Target, a GYD domain-containing protein: MRTLLQVELDTEASNKLISNGELQQTMGELMGTLKPEAAYFYAMNGHRAMTLVVDLPDESSIVTACEPFWLTLQARVTAVPCMNADDLTSGLGRLPRA

Starting minibinder: SEEERLLDLGYDVVFNIEFAFLDKDGPGSTTKLSREQLAAAVLAEGRKIAAEANLTDAQKERVIELGLEIMVSAVAKRKAELAAS

Predicted complex (target, then binder):
Amino acid sequence: MRTLLQVELDTEASNKLISNGELQQTMGELMGTLKPEAAYFYAMNGHRAMTLVVDLPDESSIVTACEPFWLTLQARVTAVPCMNADDLTSGLGRLPRA
Amino acid sequence: SEEERLLDLGYDVVFNIEFAFLDKDGPGSTTKLSREQLAAAVLAEGRKIAAEANLTDAQKERVIELGLEIMVSAVAKRKAELAAS
């Protein structure tokens, strides 16, 4: 199921990963595990942030996807089902006649 | 405080550099850069962040100084961990 993860990193936790020399490896491992179809990095609400679009096989995969962000980055994570344009077209095609 | 703000901007400089090199060259890519290459990257990104934040010349110099200290220390720590493992 296509899922949107919006992540706001804790400033102190992310500064610690930078200062420990662990940021690239931690983020590389996360991206290698999640294999997002899209990833965007930015600043939001005074925090380093990212939006990832991932394919999660089931609802329980939310825990395994979020846990590294929660524990290592002390991040605020929002996970919501989402659609690309093809998904939306497919869903609209299944609606009863308007 | 002002110094805390400039320190956070210094971390932003390093964060942006590490992500740029992670995206381009993969994990550990910054350990392959010479000290001169690290300093050039910090200077370029520090100037960009300083312009975006409307920093004074003194604030910009402080952010670049902090960013270089953070960048070099982070790379040195990563290199030491790789050598020890």

All structures and outcomes below were computed, and none was checked by experiment.

## Trial 1: D8->N

In the starting design, D8 in the binder's first helix formed a hydrogen bond with target N15. Changing it to asparagine was predicted to be beneficial, and the variant became the incumbent, the running best on which further changes were made. N8 kept the same bond. A neutral amide may suit this uncharged partner better than a carboxylate, which is costlier to remove from water.

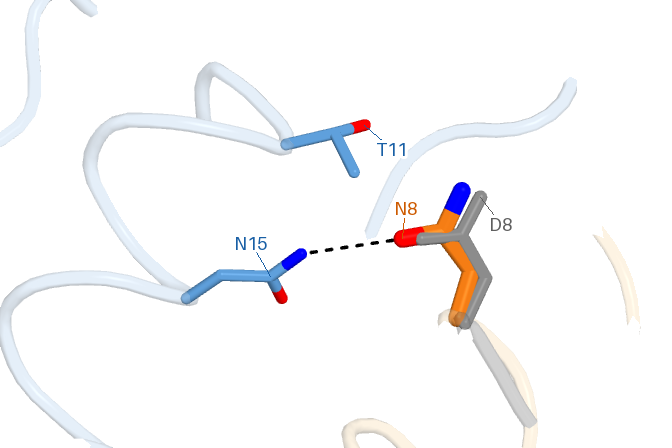
D8->N beside target T11 and N15, with the old side chain in gray, the new one in orange and target residues in blue. In every panel, a dashed line is a polar contact in that particular model; only those that persist from model to model count as bonds in the text.

## Trial 2: K24->E + R78->K

Binder K24 in helix 1 had no stable contact with the target, while R78 in helix 3 lay against target Q25 and hydrogen-bonded to it. The pair was predicted to be deleterious. E24 likewise found no partner, and K78 shifted to touch target G21 and bond with target Q24. Neither change could be singled out as the cause.

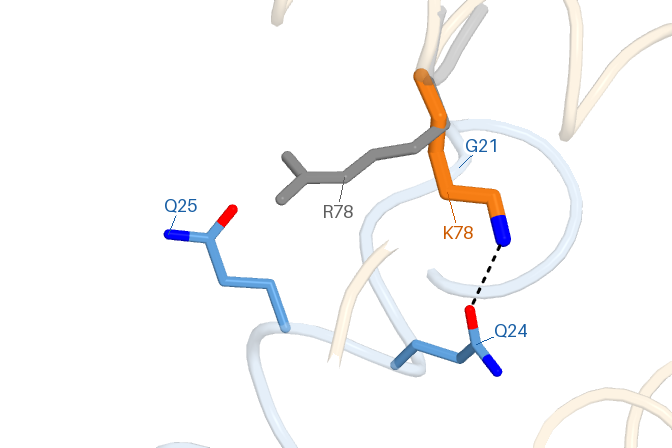
R78->K with target G21, Q24 and Q25.

## Trial 3: S29->L

S29, in the binder loop after helix 1, held target Q24 through backbone and side-chain hydrogen bonds. Leucine here was predicted to be deleterious. L29 only grazed Q24, although binder T30 picked up a bond to it. That replacement apparently did not make up for the small, polar serine.

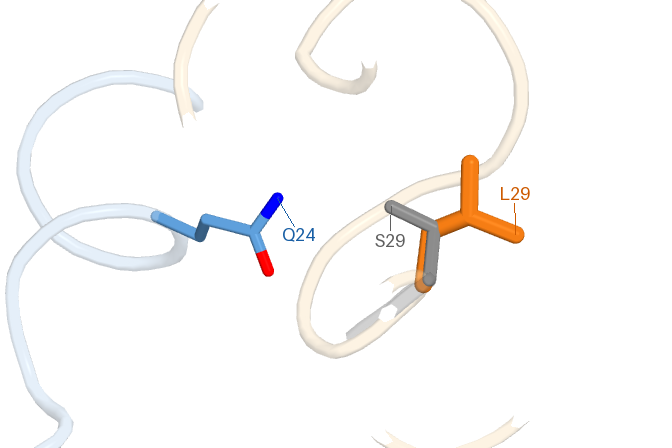
S29->L next to target Q24.

## Trial 4: F19->K

Lysine replaced F19, a helix 1 residue that rested on target M27 and F41. The predicted effect was strongly deleterious, and the binder could no longer be placed reliably on the target. Burying a charge against these nonpolar side chains was the likely problem.

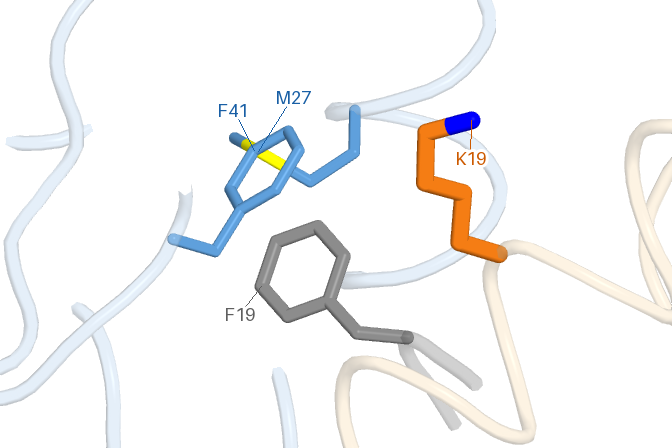
F19->K with target M27 and F41.

## Trial 5: P27->S

P27 in the binder loop made only glancing contact with target Q24, Q25 and G28. Serine in its place was predicted to be deleterious. S27 had no persistent contact, and binder G28 and S29 lost their hydrogen bonds to target Q24, which binder T30 engaged instead. The rigid proline may have held its neighbors in position for bonding.

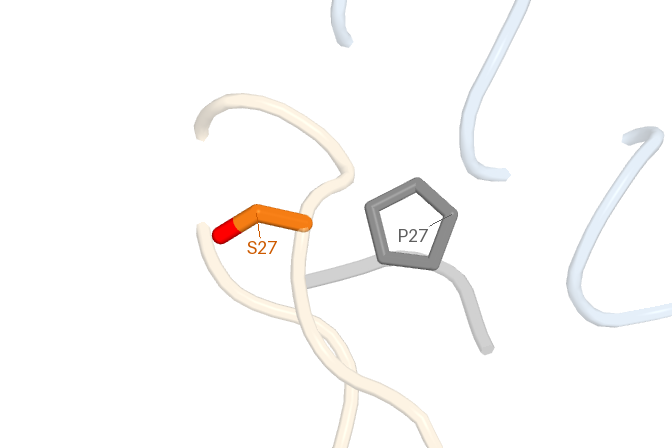
P27->S, with the old binder superimposed on the new pose and no target residue near enough to draw.

## Trial 6: Y11->H + F15->V

Two aromatic residues of helix 1 were changed: Y11, which lay across target N15, I18 and S19, and F15, which sat among target L9, I18, L23 and R48. Together the changes were predicted to be strongly deleterious. No dependable binding geometry emerged. The smaller side chains probably left the surface around target I18 poorly covered, though their separate effects were unresolved.

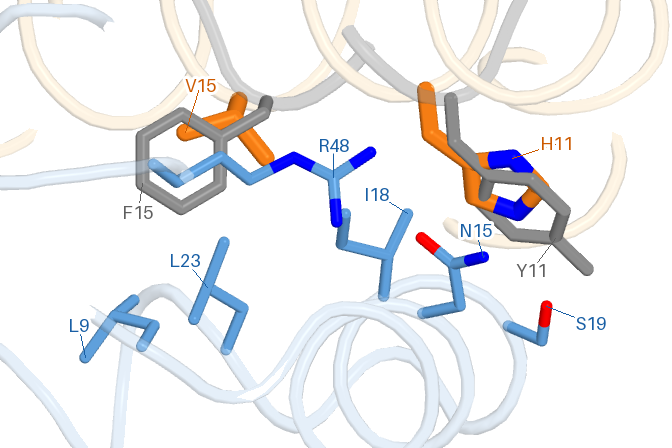
Y11->H + F15->V with target L9, N15, I18, S19, L23 and R48.

## Trial 7: L22->K

Binder L22, late in helix 1, contacted target Q24, M27 and G28. Its change to lysine was predicted to be highly deleterious and left the binder's placement uncertain. Leucine can fit closely against a methionine and the backbone exposed by a glycine, whereas lysine would presumably bring an unpaired charge there.

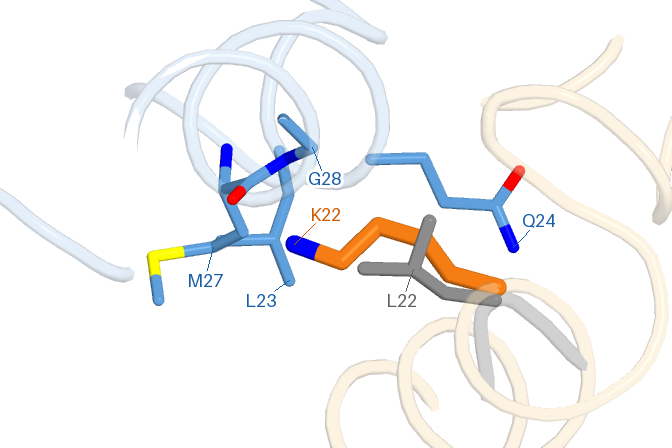
L22->K, overlaid on the earlier design's pose, with target L23, Q24, M27 and G28.

## Trial 8: V14->K + F19->W

Along helix 1, V14 touched target I18, and F19 touched target M27 and F41. The prediction for the double change was strongly deleterious, with no trustworthy model of the complex. A charge beside target I18, an oversized ring at binder position 19, or both could have been responsible.

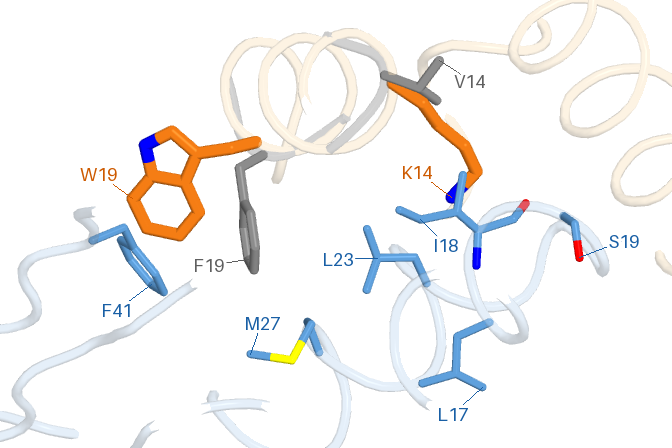
V14->K + F19->W on the earlier design's pose, with target residues including I18, L23, M27 and F41.

## Trial 9: E18->Y + F21->Y

Binder E18 lay against target L23 and Q24, with a backbone hydrogen bond to the latter, while F21, a helical turn away, only brushed Q24. Tyrosine at both positions was predicted to be deleterious. Y18 kept the old contacts and added packing and a hydrogen bond with target I18, and binder Y21 and T30 bonded to Q24. However, binder L22 lost target Q24, and binder K77 lost target S19 and N20. Accommodating the tyrosines may have shifted the binder at a net cost.

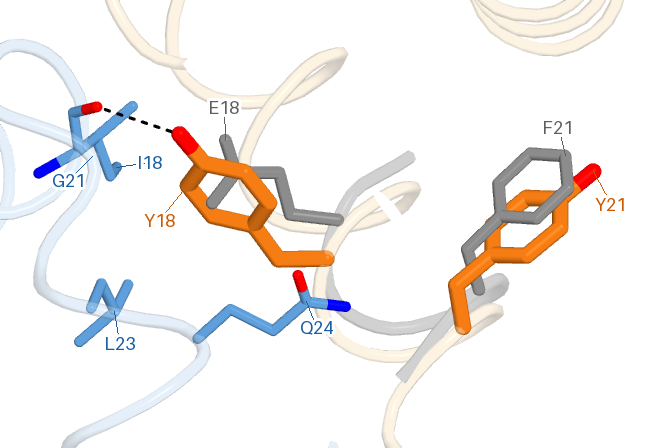
E18->Y + F21->Y with target I18, G21, L23 and Q24.

## Trial 10: D12->H + E18->D

In helix 1, D12 formed a salt bridge with target R48, and E18 contacted target L23 and Q24. This combination was predicted to be strongly deleterious. H12 touched target A43 and hydrogen-bonded to R48, D18 retained the glutamate's contacts, and binder R78 moved from target Q25 to G21 and Q24. Loss of the charge pair was a plausible cause, although the shorter side chain at position 18 may also have mattered.

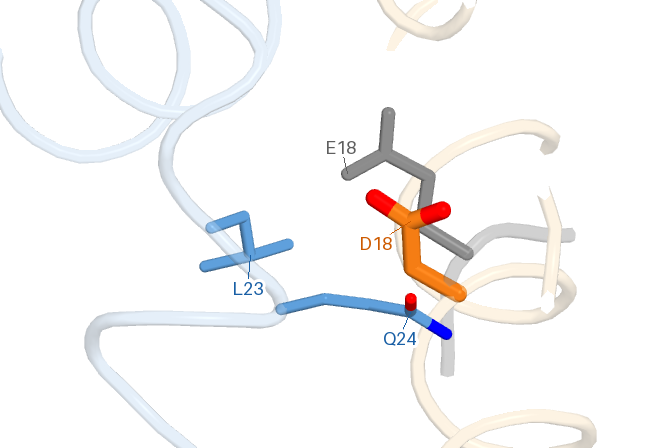
E18->D beside target L23 and Q24.

## Trial 11: F19->N + R78->S

Small polar residues replaced binder F19, which covered target M27 and F41, and binder R78, which bonded to target Q25. A large deleterious effect was predicted, and no reliable pose was found. As in trial 4, polarity facing a nonpolar patch could explain this, but a contribution from S78 was not excluded.

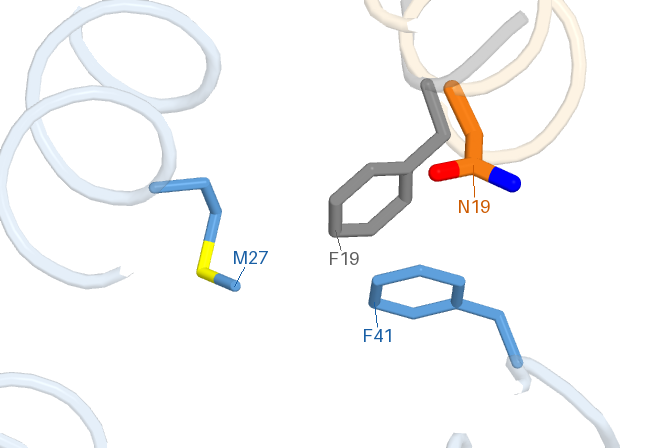
F19->N, superimposed on the earlier design's pose, with target M27 and F41.

## Trial 12: Y11->T

Binder Y11, which spanned target N15, I18 and S19, was changed on its own. Threonine was predicted to be highly deleterious, leaving no well-defined complex. Its short, branched side chain probably could not reach across the stretch of target helix that the ring had covered.

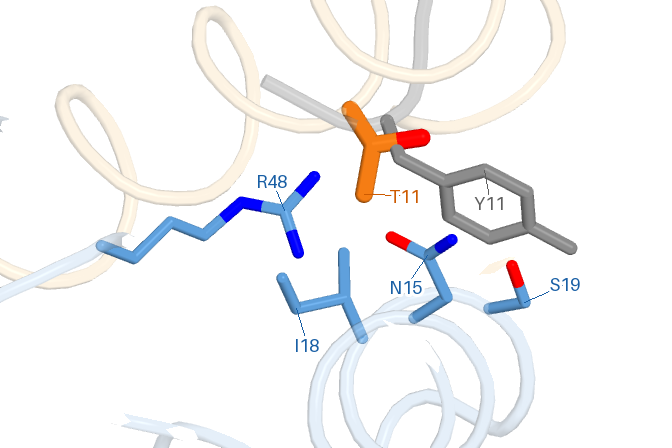
Y11->T with target N15, I18, S19 and R48.

## Trial 13: G28->Y + S29->A

The binder's loop residues G28 and S29 both hydrogen-bonded to target Q24. Replacing them was predicted to be deleterious. Y28 settled against target Q25, where binder R78 lost its packing, and A29 scarcely reached Q24. Binder T30 bonded to Q24 instead, as in trials 3 and 5, again suggesting that this bond was a poor substitute for the original loop arrangement.

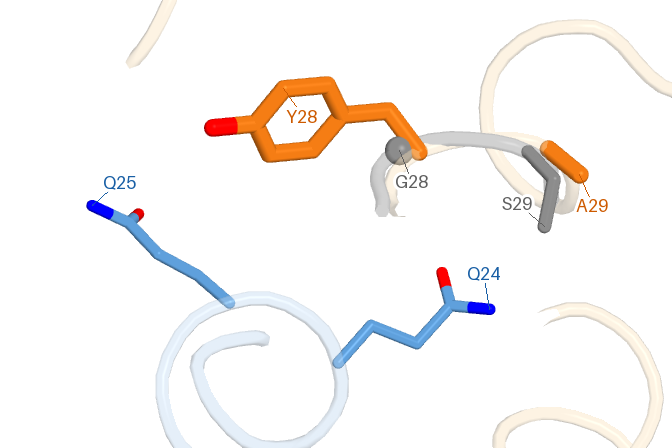
G28->Y + S29->A with target Q24 and Q25.

## Trial 14: D23->M + R78->Q

Binder D23, near the end of helix 1, had no lasting target contact, and R78 lay against and bonded to target Q25. The two changes were predicted to be beneficial and joined N8 in the incumbent. M23 reached target F41, while Q78 only skimmed target G21 and Q24. Elsewhere, binder A74 met target I18, binder E18 lost its packing against Q24, and binder E81 no longer sat near the like-charged target E22. Wider nonpolar coverage and reduced repulsion may both have helped, but neither change was tried alone.

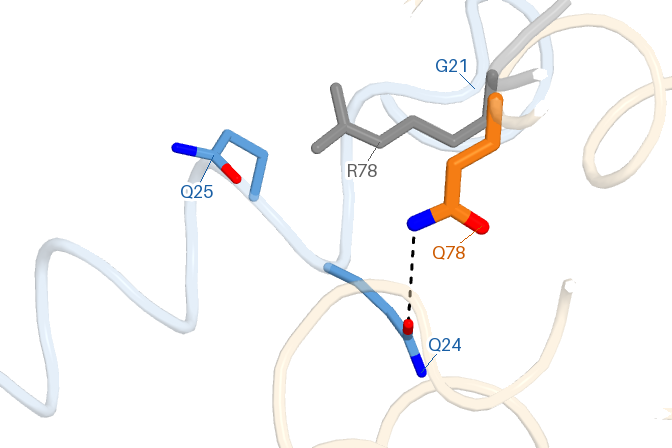
R78->Q with target G21, Q24 and Q25.

## Trial 15: E18->R

In the new incumbent, E18 touched target L23 and made a backbone hydrogen bond with target Q24. Arginine was predicted to be strongly deleterious, and the binder lacked a credible docking position. The glutamate had no salt bridge to the target to lose, so the contacts did not explain the size of the effect.

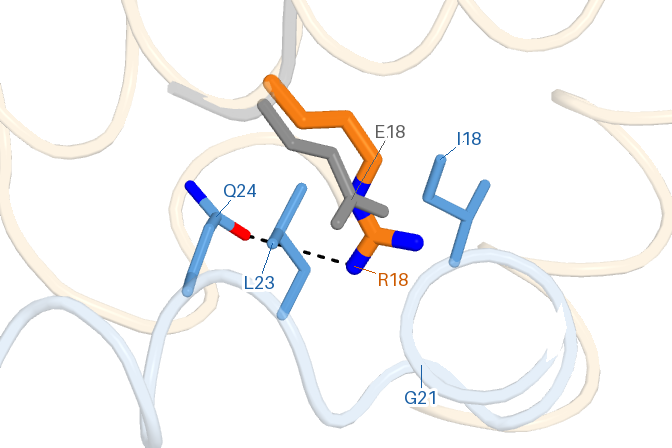
E18->R with target I18, G21, L23 and Q24.

## Trial 16: F15->Y + F21->I

Binder F15 nestled among target L9, I18, L23 and R48, whereas F21 was in marginal contact with target Q24. These changes were predicted to be deleterious. Both new residues kept the same partners. Binder N8 gained a backbone hydrogen bond with target R48 and binder E18 regained packing against Q24, but S29 in the loop lost its bonds to Q24. That loss, or a hydroxyl in a largely nonpolar site, may have accounted for the result.

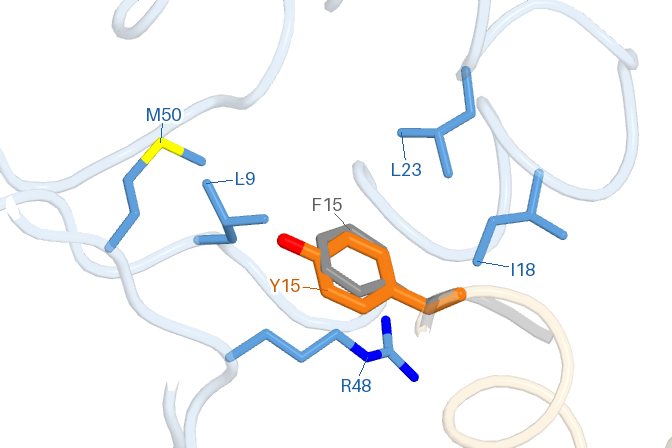
F15->Y among target L9, I18, L23, R48 and M50.

## Trial 17: F19->M + F21->A

Two binder phenylalanines were replaced: F19, against target M27 and F41, and F21, at the fringe of target Q24. The predicted effect was beneficial, and both changes were carried forward. M19 contacted target L23 as well as M27 and F41, while A21 remained peripheral. Binder N8 gained a backbone hydrogen bond with target R48, and binder A74 left target I18. Flexible, nonpolar methionine may have fitted the patch better than a ring, though helix-favoring alanine could also have contributed.

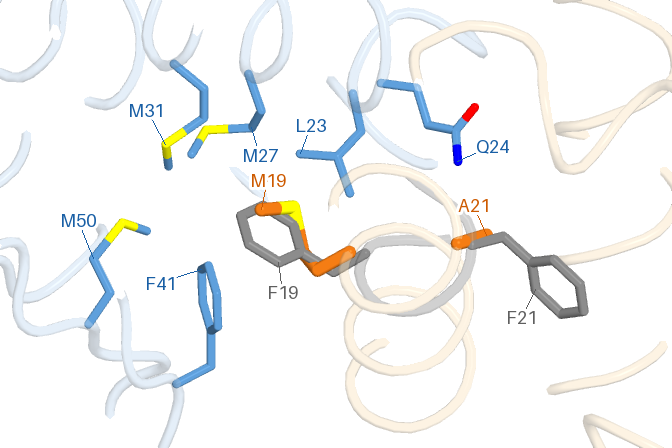
F19->M + F21->A with target L23, Q24, M27, M31, F41 and M50.

## Trial 18: Y11->I + F15->D

Binder Y11 still covered target N15, I18 and S19, and F15 still met target L9, I18, L23 and R48. Changing both was predicted to be strongly deleterious. The complex could not be modelled with confidence. Although aspartate might in principle pair with target R48, removing both rings and putting a charge among aliphatic side chains probably outweighed any such gain.

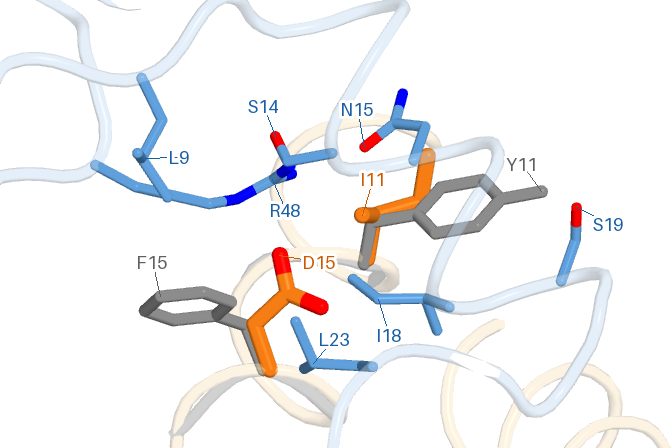
Y11->I + F15->D on the earlier design's pose, with target residues including L9, N15, I18, L23 and R48.

## Final design and the target's preferences

The best design came from trial 17 and carried D8->N + F19->M + F21->A + D23->M + R78->Q. Its interface was confidently modelled and was predicted to be far better than that of the start.

Final sequence: SEEERLLNLGYDVVFNIEMAALMKDGPGSTTKLSREQLAAAVLAEGRKIAAEANLTDAQKERVIELGLEIMVSAVAKQKAELAAS

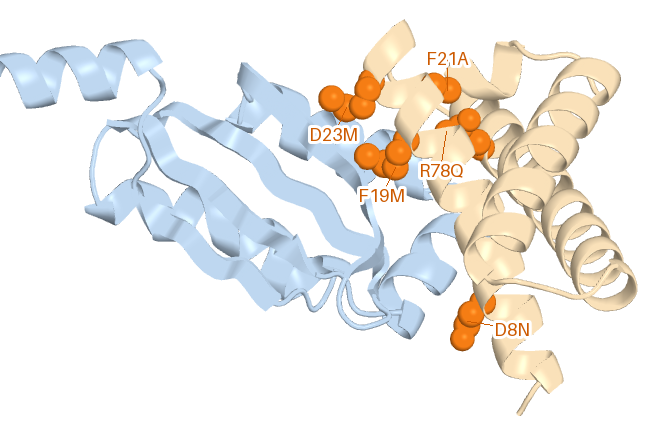
The whole final complex, with the target in pale blue, the binder in pale orange and side chains that differ from the start as orange spheres.

The predictions favored a nonpolar face along binder helix 1. This comprised aromatic Y11 and F15, with V14, around target I18, followed by M19, L22 and M23 over target L23, M27, M31 and F41. Polar contacts bordered it: binder N8 with target N15, acidic D12 with target R48, and K77 with target S19 and N20. Glutamate was preferred at binder position 18, as was an intact P27, G28 and S29 loop to hold target Q24. Binder positions 21 and 78 accepted alanine and glutamine in the combinations tried.

The predictions disfavored charged or small polar residues on the nonpolar face, smaller replacements for the rings at 11 and 15, and changes to the loop. Variants that lost the D12 salt bridge or placed tyrosine at 15 or tryptophan at 19 also fared worse, although each carried a second change.